Client: Here is the target, the UPF0342 protein SSU05_1260 from Streptococcus suis: MSTNIYDIANELERAIRNLPEYKAVEAVKVSVEGNSEAKEILESYISFQKEIQSKLQAGEIPTEADQKKMLDFNKKVQGNPLLTEYFSKQQQLGTYVADLERIIFKPLNELL

And the starting nanobody: QVQLVESGGGVVQPGRSLRLSCAASGFTSITLFSGWYRQAPGKQRELVASIITVGDRIYYADSVKGRFTISRDNSKNTMYLQMNSLKPEDTAVYYCAKLVLPGGQLLQFVWGQGTQVTVSS

Predicted structure:
């Protein structure tokens, strides 16, 4: 029947989309996008994260100002119930996906 | 969350060596930056050596270049600082630090508790 690895990969993608954990992230993401305060904080954080990663790629070492900004964003997220829920649901989904990654990489790791 | 624990500090005579270890625990995370800092009494904390994970870029402060070597063993989730030809000026509390991105969560800059290195006759 299904005999090629790409058909199996597409089945896995569909199965991931049907996980309760995936649907939970989808639902809370809609709530965040509908709340201007939560949306603005999340967008600012994503921009900051990209800035830090760009600095690292350029060989720039994180500064004390960067560290303080990270603390400030952590406080903003902790003070926002929608963002707290968003990151909590992302963590739950991430745990499930990590298990899938372990299974997928096992044969490759055995060739090392 | 992510926790860092230093070990390997002590009292040694000038010219001797020490190797510091930094064991990381607290689970699956992506490490973006790893560093060793030190703080001598009455002075500001300073970066001694670091690794930026992207490109495996290593930095040493001028005061330790050629004497100290940073390394890591990812299979043990441990970072090291080999300190050779120690001088009294190297006396400080040494801290490991990491910039991590745990499980798709917020960036965190995490510090260890510190280990004392004393270089004296």
């Amino acid at each position: 029947m299904s005999t090629n690895i790409y058909d199996i990969a597409n089945e896995l993608e569909r199965a991931i989309r049907n996980l309760p954990e995936y649907k939970a992230v989808e639902a809370v993401k809609v709530s965040v996008e509908g709340n201007s305060e939560a949306k603005e904080i999340l967008e600012s954080y994503i921009s900051f994260q990209k800035e830090i990663q760009s600095k690292l790629q350029a060989g720039e070492i994180p500064t004390e100002a960067d560290q303080k900004k990270m603390l400030d964003f952590n406080k903003k997220v902790q003070g926002n119930p929608l963002l707290t829920e968003y990151f909590s649901k992302q963590q739950q989904l991430g745990t499930y996906v990590a298990d899938l990654e372990r299974i997928i990489f096992k044969p490759l790791n055995e060739l090392l | 969350q992510v926790q860092l624990v230093e070990s390997g500090g002590g009292v040694v005579q000038p010219g001797r060596s020490l190797r510091l270890s930094c064991a990381a625990s607290g689970f699956t995370s992506i490490t973006l930056f790893s560093g060793w800092y030190r703080q001598a009494p009455g002075k500001q904390r300073e970066l001694v050596a670091s690794i930026i994970t992207v490109g495996d870029r290593i930095y040493y402060a001028d005061s330790v270049k050629g004497r100290f070597t940073i390394s890591r063993d990812n299979s043990k989730n441990t970072m090291y600082l080999q300190m050779n030809s120690l001088k009294p000026e190297d006396t400080a509390v040494y801290y490991c630090a990491k910039l991590v991105l745990p499980g798709g969560q917020l960036l965190q800059f995490v510090w260890g508790q510190g280990t004392q290195v004393t270089v004296s006759s």

Where do they meet?

Consultant: On a mostly helical site. Numbering each chain sequentially, binder Leu106 and Leu107 in CDR3 nestle among target Tyr45, Met70, Phe87 and their neighbours. Binder Phe33, Phe109 and CDR2 surround the target loop from Gly59 to Pro62. All structures and binding outcomes here are computed from models, not measured.

Client: Would Q108E likely compromise the binder's hold?

Consultant: Unlikely; the predicted hold stays about the same. In CDR3, Gln108 only grazes target Met70, and glutamate only grazes target Asn74, so the added charge probably has little to act on. The start remains our reference, the best design so far.

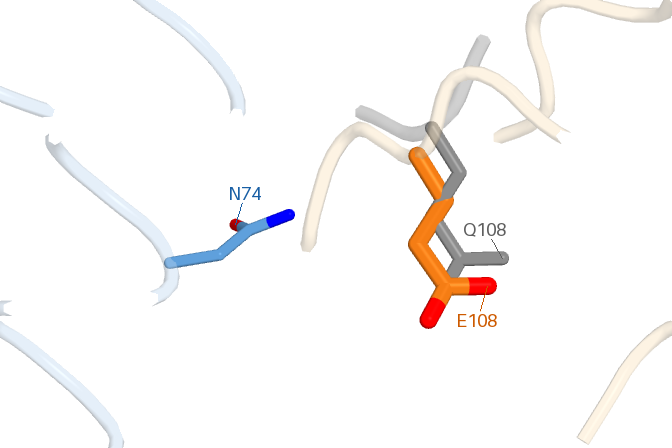
Q108E beside target Asn74, with the old side chain gray, the new one orange and the target's residues blue. Throughout, dashed lines are the polar contacts of just the one model drawn; the text follows the consensus of the predictions, so the two can differ.

Client: Would I52S+R57H+Q108I strengthen the grip?

Consultant: No, the modelled grip weakens, so the reference stands. In CDR2, Ile52 rests on target Leu56 and Gly59, while Arg57 hydrogen-bonds to the backbone of target Gln57 and Ala58. Serine bonds to Gln57, but the shorter histidine loses both of arginine's bonds. Binder Ile108 stays peripheral. The pose shifts, and binder Phe33 leaves the target loop.

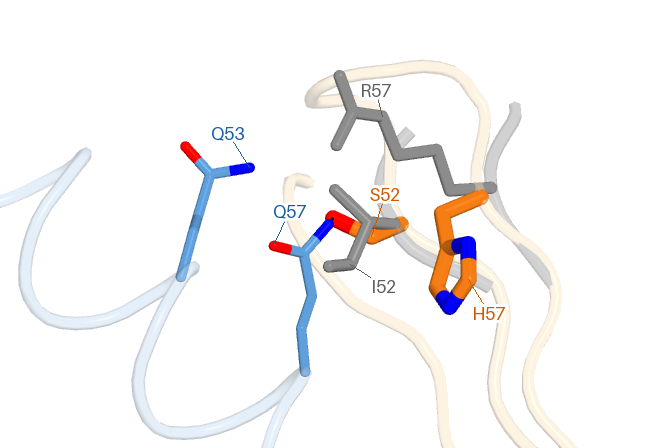
I52S+R57H near target Gln53 and Gln57, with the old binder overlaid on the new pose.

Client: Is binding diminished in the L32M+G103S+F109H variant?

Consultant: Yes, predicted binding is greatly diminished, and the changes are dropped. In the reference, binder Leu32 meets target Leu56, Gly103 skims target Gln91, and Phe109 lies against target Pro62 and Gln67. The variant has no reliable placement, so contacts cannot tell us which change is responsible.

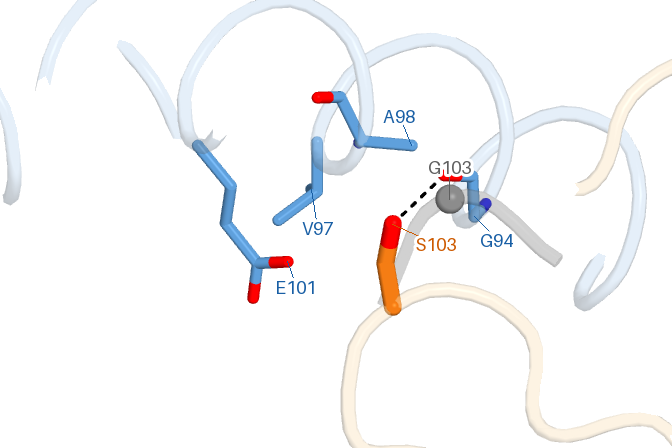
G103S with target Gly94, Val97, Ala98 and Glu101, the old binder overlaid on the new pose.

Client: Would you expect F33L+G103L+L106Q to loosen the hold?

Consultant: Yes, it is expected to loosen, so nothing carries forward. Binder Leu106 sits among target Tyr45, Asn74, Val77 and Phe87; glutamine keeps only the aromatic partners, and its polar amide may suit this oily patch poorly. Binder Leu33 also loses target Pro62, although Leu103 gains target Gly94 and Thr95.

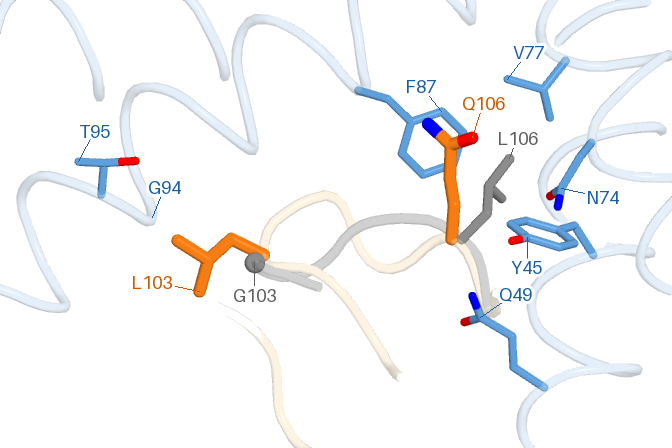
L106Q+G103L with target Tyr45, Gln49, Asn74, Val77, Phe87, Gly94 and Thr95.

Client: Is F109L predicted to strengthen or weaken binding?

Consultant: Predicted to weaken it, so Phe109 stays. Its ring lies on target Pro62 and Gln67, whereas leucine meets target Asn74 in a shifted pose. New contacts form elsewhere, but binder Phe33 and Leu47 lose target Ile61. The broad ring probably helps seat the binder against that loop.

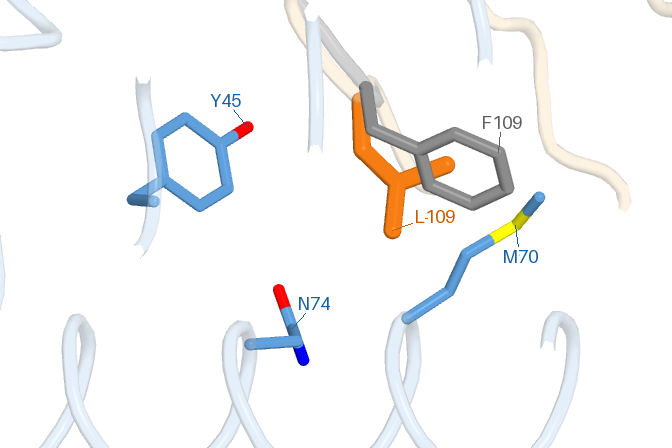
F109L with target Tyr45, Met70 and Asn74, the old binder overlaid on the new pose.

Client: What's the binding verdict on G103P?

Consultant: Favorable: stronger predicted binding, making this the reference. At this CDR3 position, glycine hardly reaches target Gln91, while proline presses against target Gly94. Glycine leaves a helix surface exposed, which a nonpolar ring can plausibly cover. Proline may also stiffen the binder's loop.

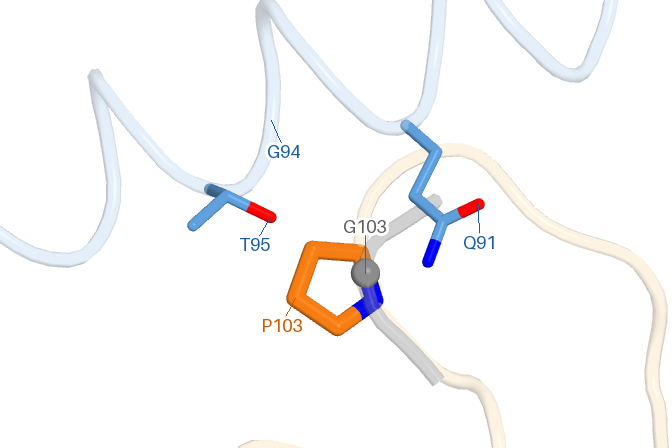
G103P beside target Gln91, Gly94 and Thr95.

Client: Would V100I likely compromise the hold?

Consultant: Unlikely; the computed hold is about the same. Neither valine nor the slightly larger isoleucine makes lasting target contact from this CDR3 position. The reference is unchanged.

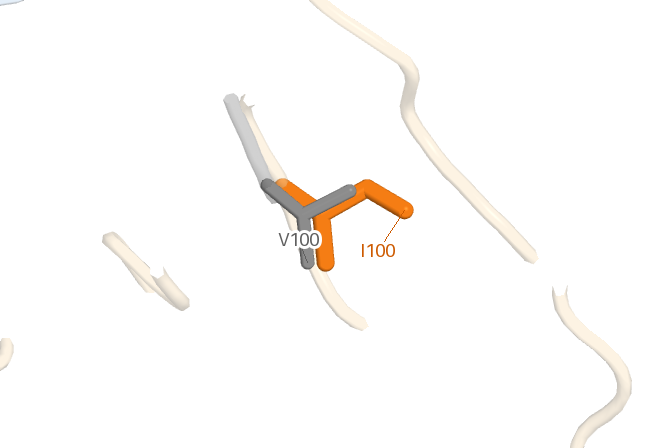
V100I, with no target residue close enough to draw.

Client: Would F33M+P103L+L106V strengthen the grip?

Consultant: No, predicted binding stays roughly where it is, as does the reference. Binder Met33 keeps target Ile61 but loses Pro62, Leu103 still covers target Gly94, and Val106 loses only target Val77. All remain nonpolar, which may explain the tolerance, and proline appears replaceable here.

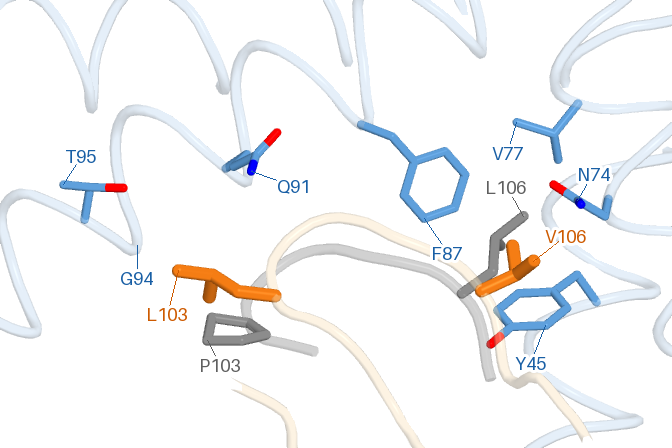
L106V+P103L with target Tyr45, Asn74, Val77, Phe87, Gln91, Gly94 and Thr95.

Client: Is binding diminished with T28N+D56G+P103G?

Consultant: Yes, diminished in the prediction, so the reference holds. Restoring binder Gly103 uncovers target Gly94, a likely cause given the earlier single change. Binder Asn28 just brushes target Thr95. Binder position 56 has no lasting contact either way, but neighbouring Arg57 loses its bonds to the target backbone.

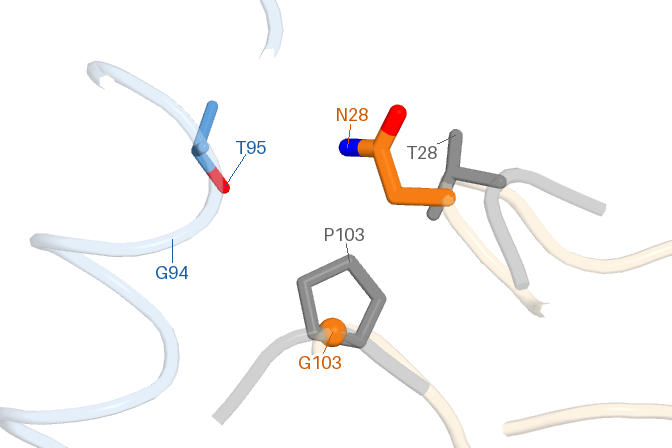
P103G+T28N near target Gly94 and Thr95.

Client: Would you expect G104L+Q105T+L106K to loosen the hold?

Consultant: Yes, the modelled hold loosens, and this step is discarded. Binder Leu104 gains target Leu93, Gly94 and Val97, but Thr105 largely gives up target Gln91, and Lys106 loses target Asn74 and Val77. Placing a charge where leucine sits may cost more than the new packing returns.

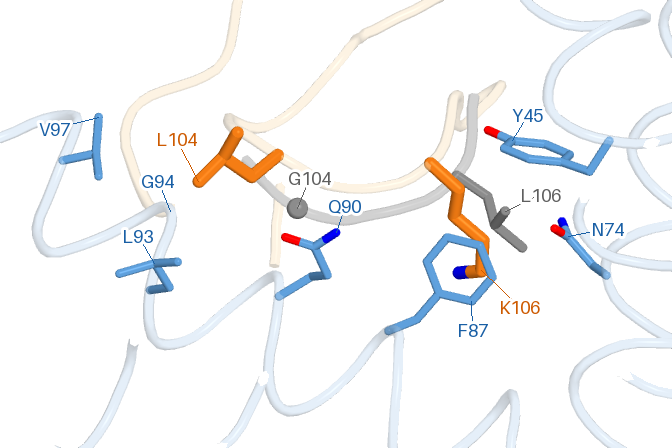
L106K+G104L with target Tyr45, Asn74, Phe87, Gln90, Leu93, Gly94 and Val97.

Client: Is R57K predicted to strengthen or weaken binding?

Consultant: Neither; predicted binding is about the same, and the reference keeps arginine. Lysine loses the bond to target Ala58 but still bonds to the Gln57 backbone and lies on Gly59. Another long, positive side chain seems adequate at this helix end, where backbone carbonyls tend to be exposed.

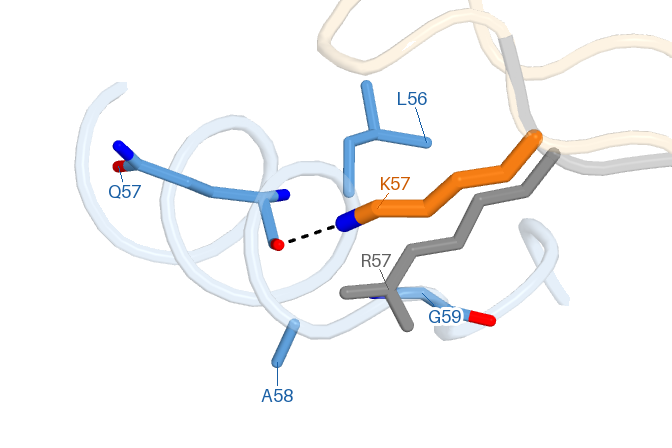
R57K beside target Leu56, Gln57, Ala58 and Gly59.

Client: What's the verdict on I52H+R57T+Q105H?

Consultant: Unfavorable: much weaker predicted binding, so none is kept. Binder His52 retains isoleucine's partners and adds a bond to target Glu60's backbone, but Thr57 loses arginine's bonds. Binder His105 trades target Gln91 for a backbone bond to Tyr45. Threonine's short reach is one suspect, though the changes cannot be separated.

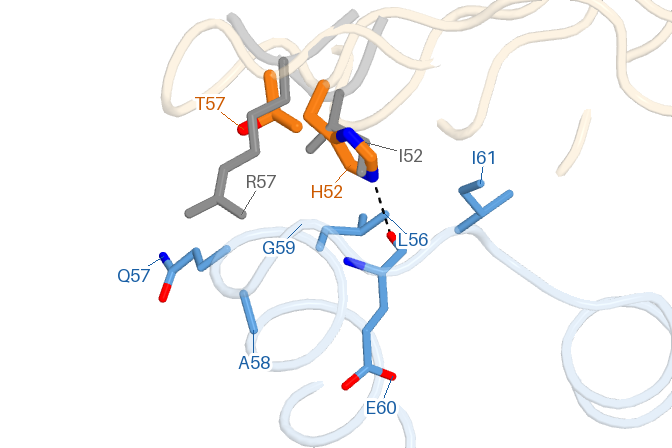
I52H+R57T with the target stretch from Leu56 to Ile61.

Client: Would F33W+P103V+Q105G likely compromise the hold?

Consultant: Unlikely; the predicted hold is similar, leaving the reference in place. Binder Trp33 keeps target Ile61 and Pro62 and adds Leu56, Val103 still covers target Gly94, and Gly105 gives up target Gln91. Gains and losses may cancel, or each may be minor.

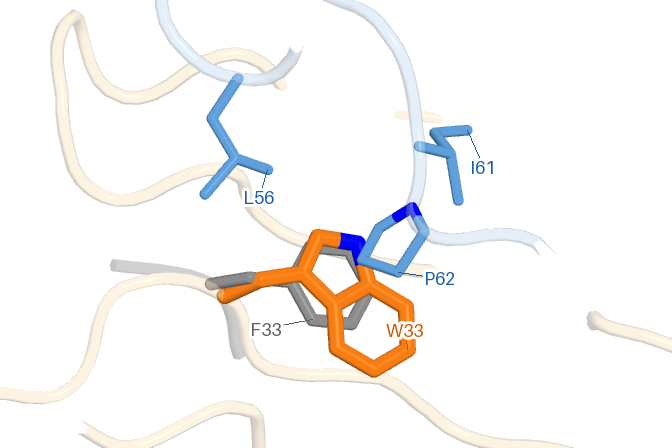
F33W against target Leu56, Ile61 and Pro62.

Client: Would I52S+R57I+L107W strengthen the grip?

Consultant: No, the computed grip is far weaker, and the reference stands. Binder Leu107 fits among target Gln49, Ile52 and Met70, its backbone bonding to Tyr45. Tryptophan may be too bulky there, while the CDR2 changes remove nonpolar bulk and arginine's hydrogen-bond donors. With no dependable pose, this remains conjecture.

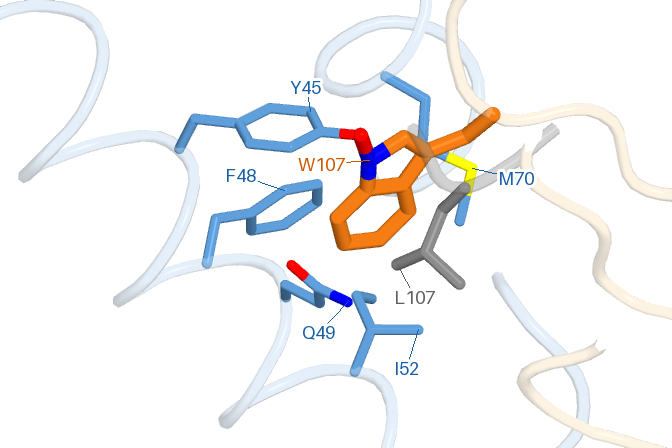
L107W with target Tyr45, Phe48, Gln49, Ile52 and Met70.

Client: Is binding diminished with T28N+Q105G+Q108E?

Consultant: No; predicted binding is slightly enhanced, and all three join the reference. Binder position 28 stays clear of the target, Gly105 swaps packing on target Gln91 for glancing contact with Tyr45 and Phe87, and Glu108 loses a faint touch on target Met70. These contacts don't explain the gain.

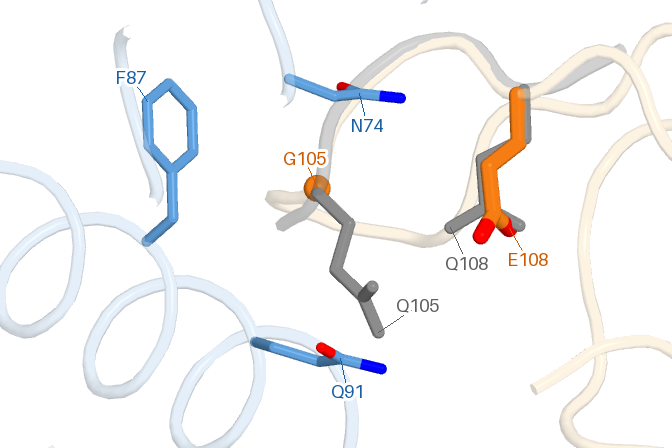
Q105G+Q108E near target Asn74, Phe87 and Gln91.

Client: Would you expect S29A+I30T+V100I to loosen the hold?

Consultant: No, it is expected to tighten slightly, and this becomes the reference. Positions 29 and 30 in CDR1 and 100 in CDR3 lack persistent target contacts before and after, so any benefit is presumably indirect. V100I alone makes little difference in the earlier step.

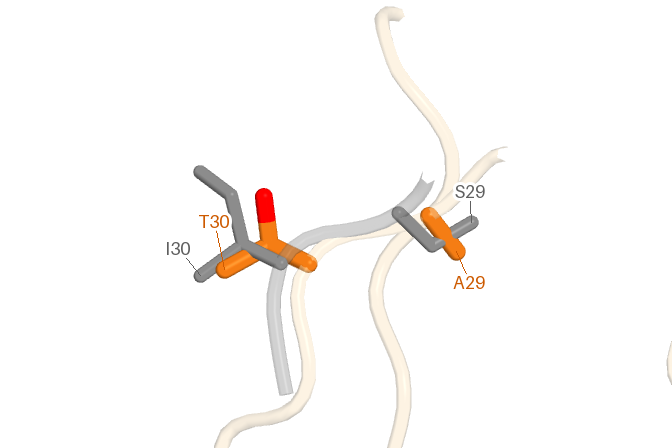
S29A+I30T, with no target residue near enough to show.

Client: Is V54A+P103S+G105F predicted to strengthen or weaken binding?

Consultant: Predicted to weaken it greatly. Binder Ala54 scarcely reaches target Gln57, where valine rests, and Ser103 loses proline's snug contact with target Gly94 and Ala98. Binder Phe105 adds packing on target Phe87, Gln90 and Gln91 and a backbone bond to Gln49. Either that fails to compensate, or its bulk disturbs CDR3.

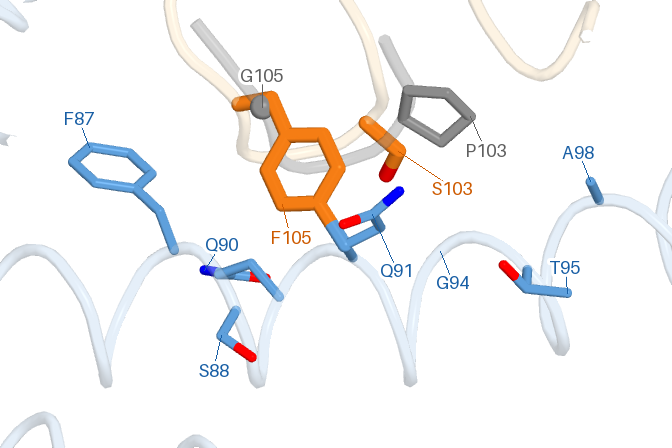
G105F+P103S with target Phe87, Ser88, Gln90, Gln91, Gly94, Thr95 and Ala98.

Client: Which design comes out best?

Consultant: The one carrying T28N+S29A+I30T+V100I+G103P+Q105G+Q108E, with a confidently modelled interface and far better predicted binding than the start: QVQLVESGGGVVQPGRSLRLSCAASGFNATTLFSGWYRQAPGKQRELVASIITVGDRIYYADSVKGRFTISRDNSKNTMYLQMNSLKPEDTAVYYCAKLILPPGGLLEFVWGQGTQVTVSS

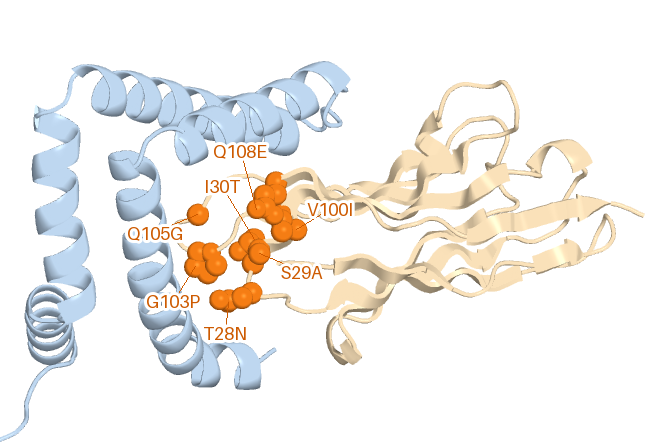
The final complex, target pale blue and binder pale orange, with side chains that differ from the start as orange spheres.

Client: What does this target want from a binder?

Consultant: The predictions favor a nonpolar CDR3 face: Leu106 against target Tyr45, Val77 and Phe87, Leu107 against target Ile52 and Met70, and a side chain at 103 covering target Gly94. Proline there is the clearest gain, with leucine and valine tolerated in combinations.

Around the target loop, they favor binder Phe109, a hydrophobic residue at 33, Ile52, and arginine or lysine at 57 to reach the target backbone. Binder positions 105 and 108 can do without their glutamines.

Avoid leucine at 109. Less certainly, because those changes come in groups, avoid polar residues at 103 or 106, shorter ones at 57, and tryptophan at 107. Extra contacts elsewhere are no assurance of better predicted binding when these anchors are lost.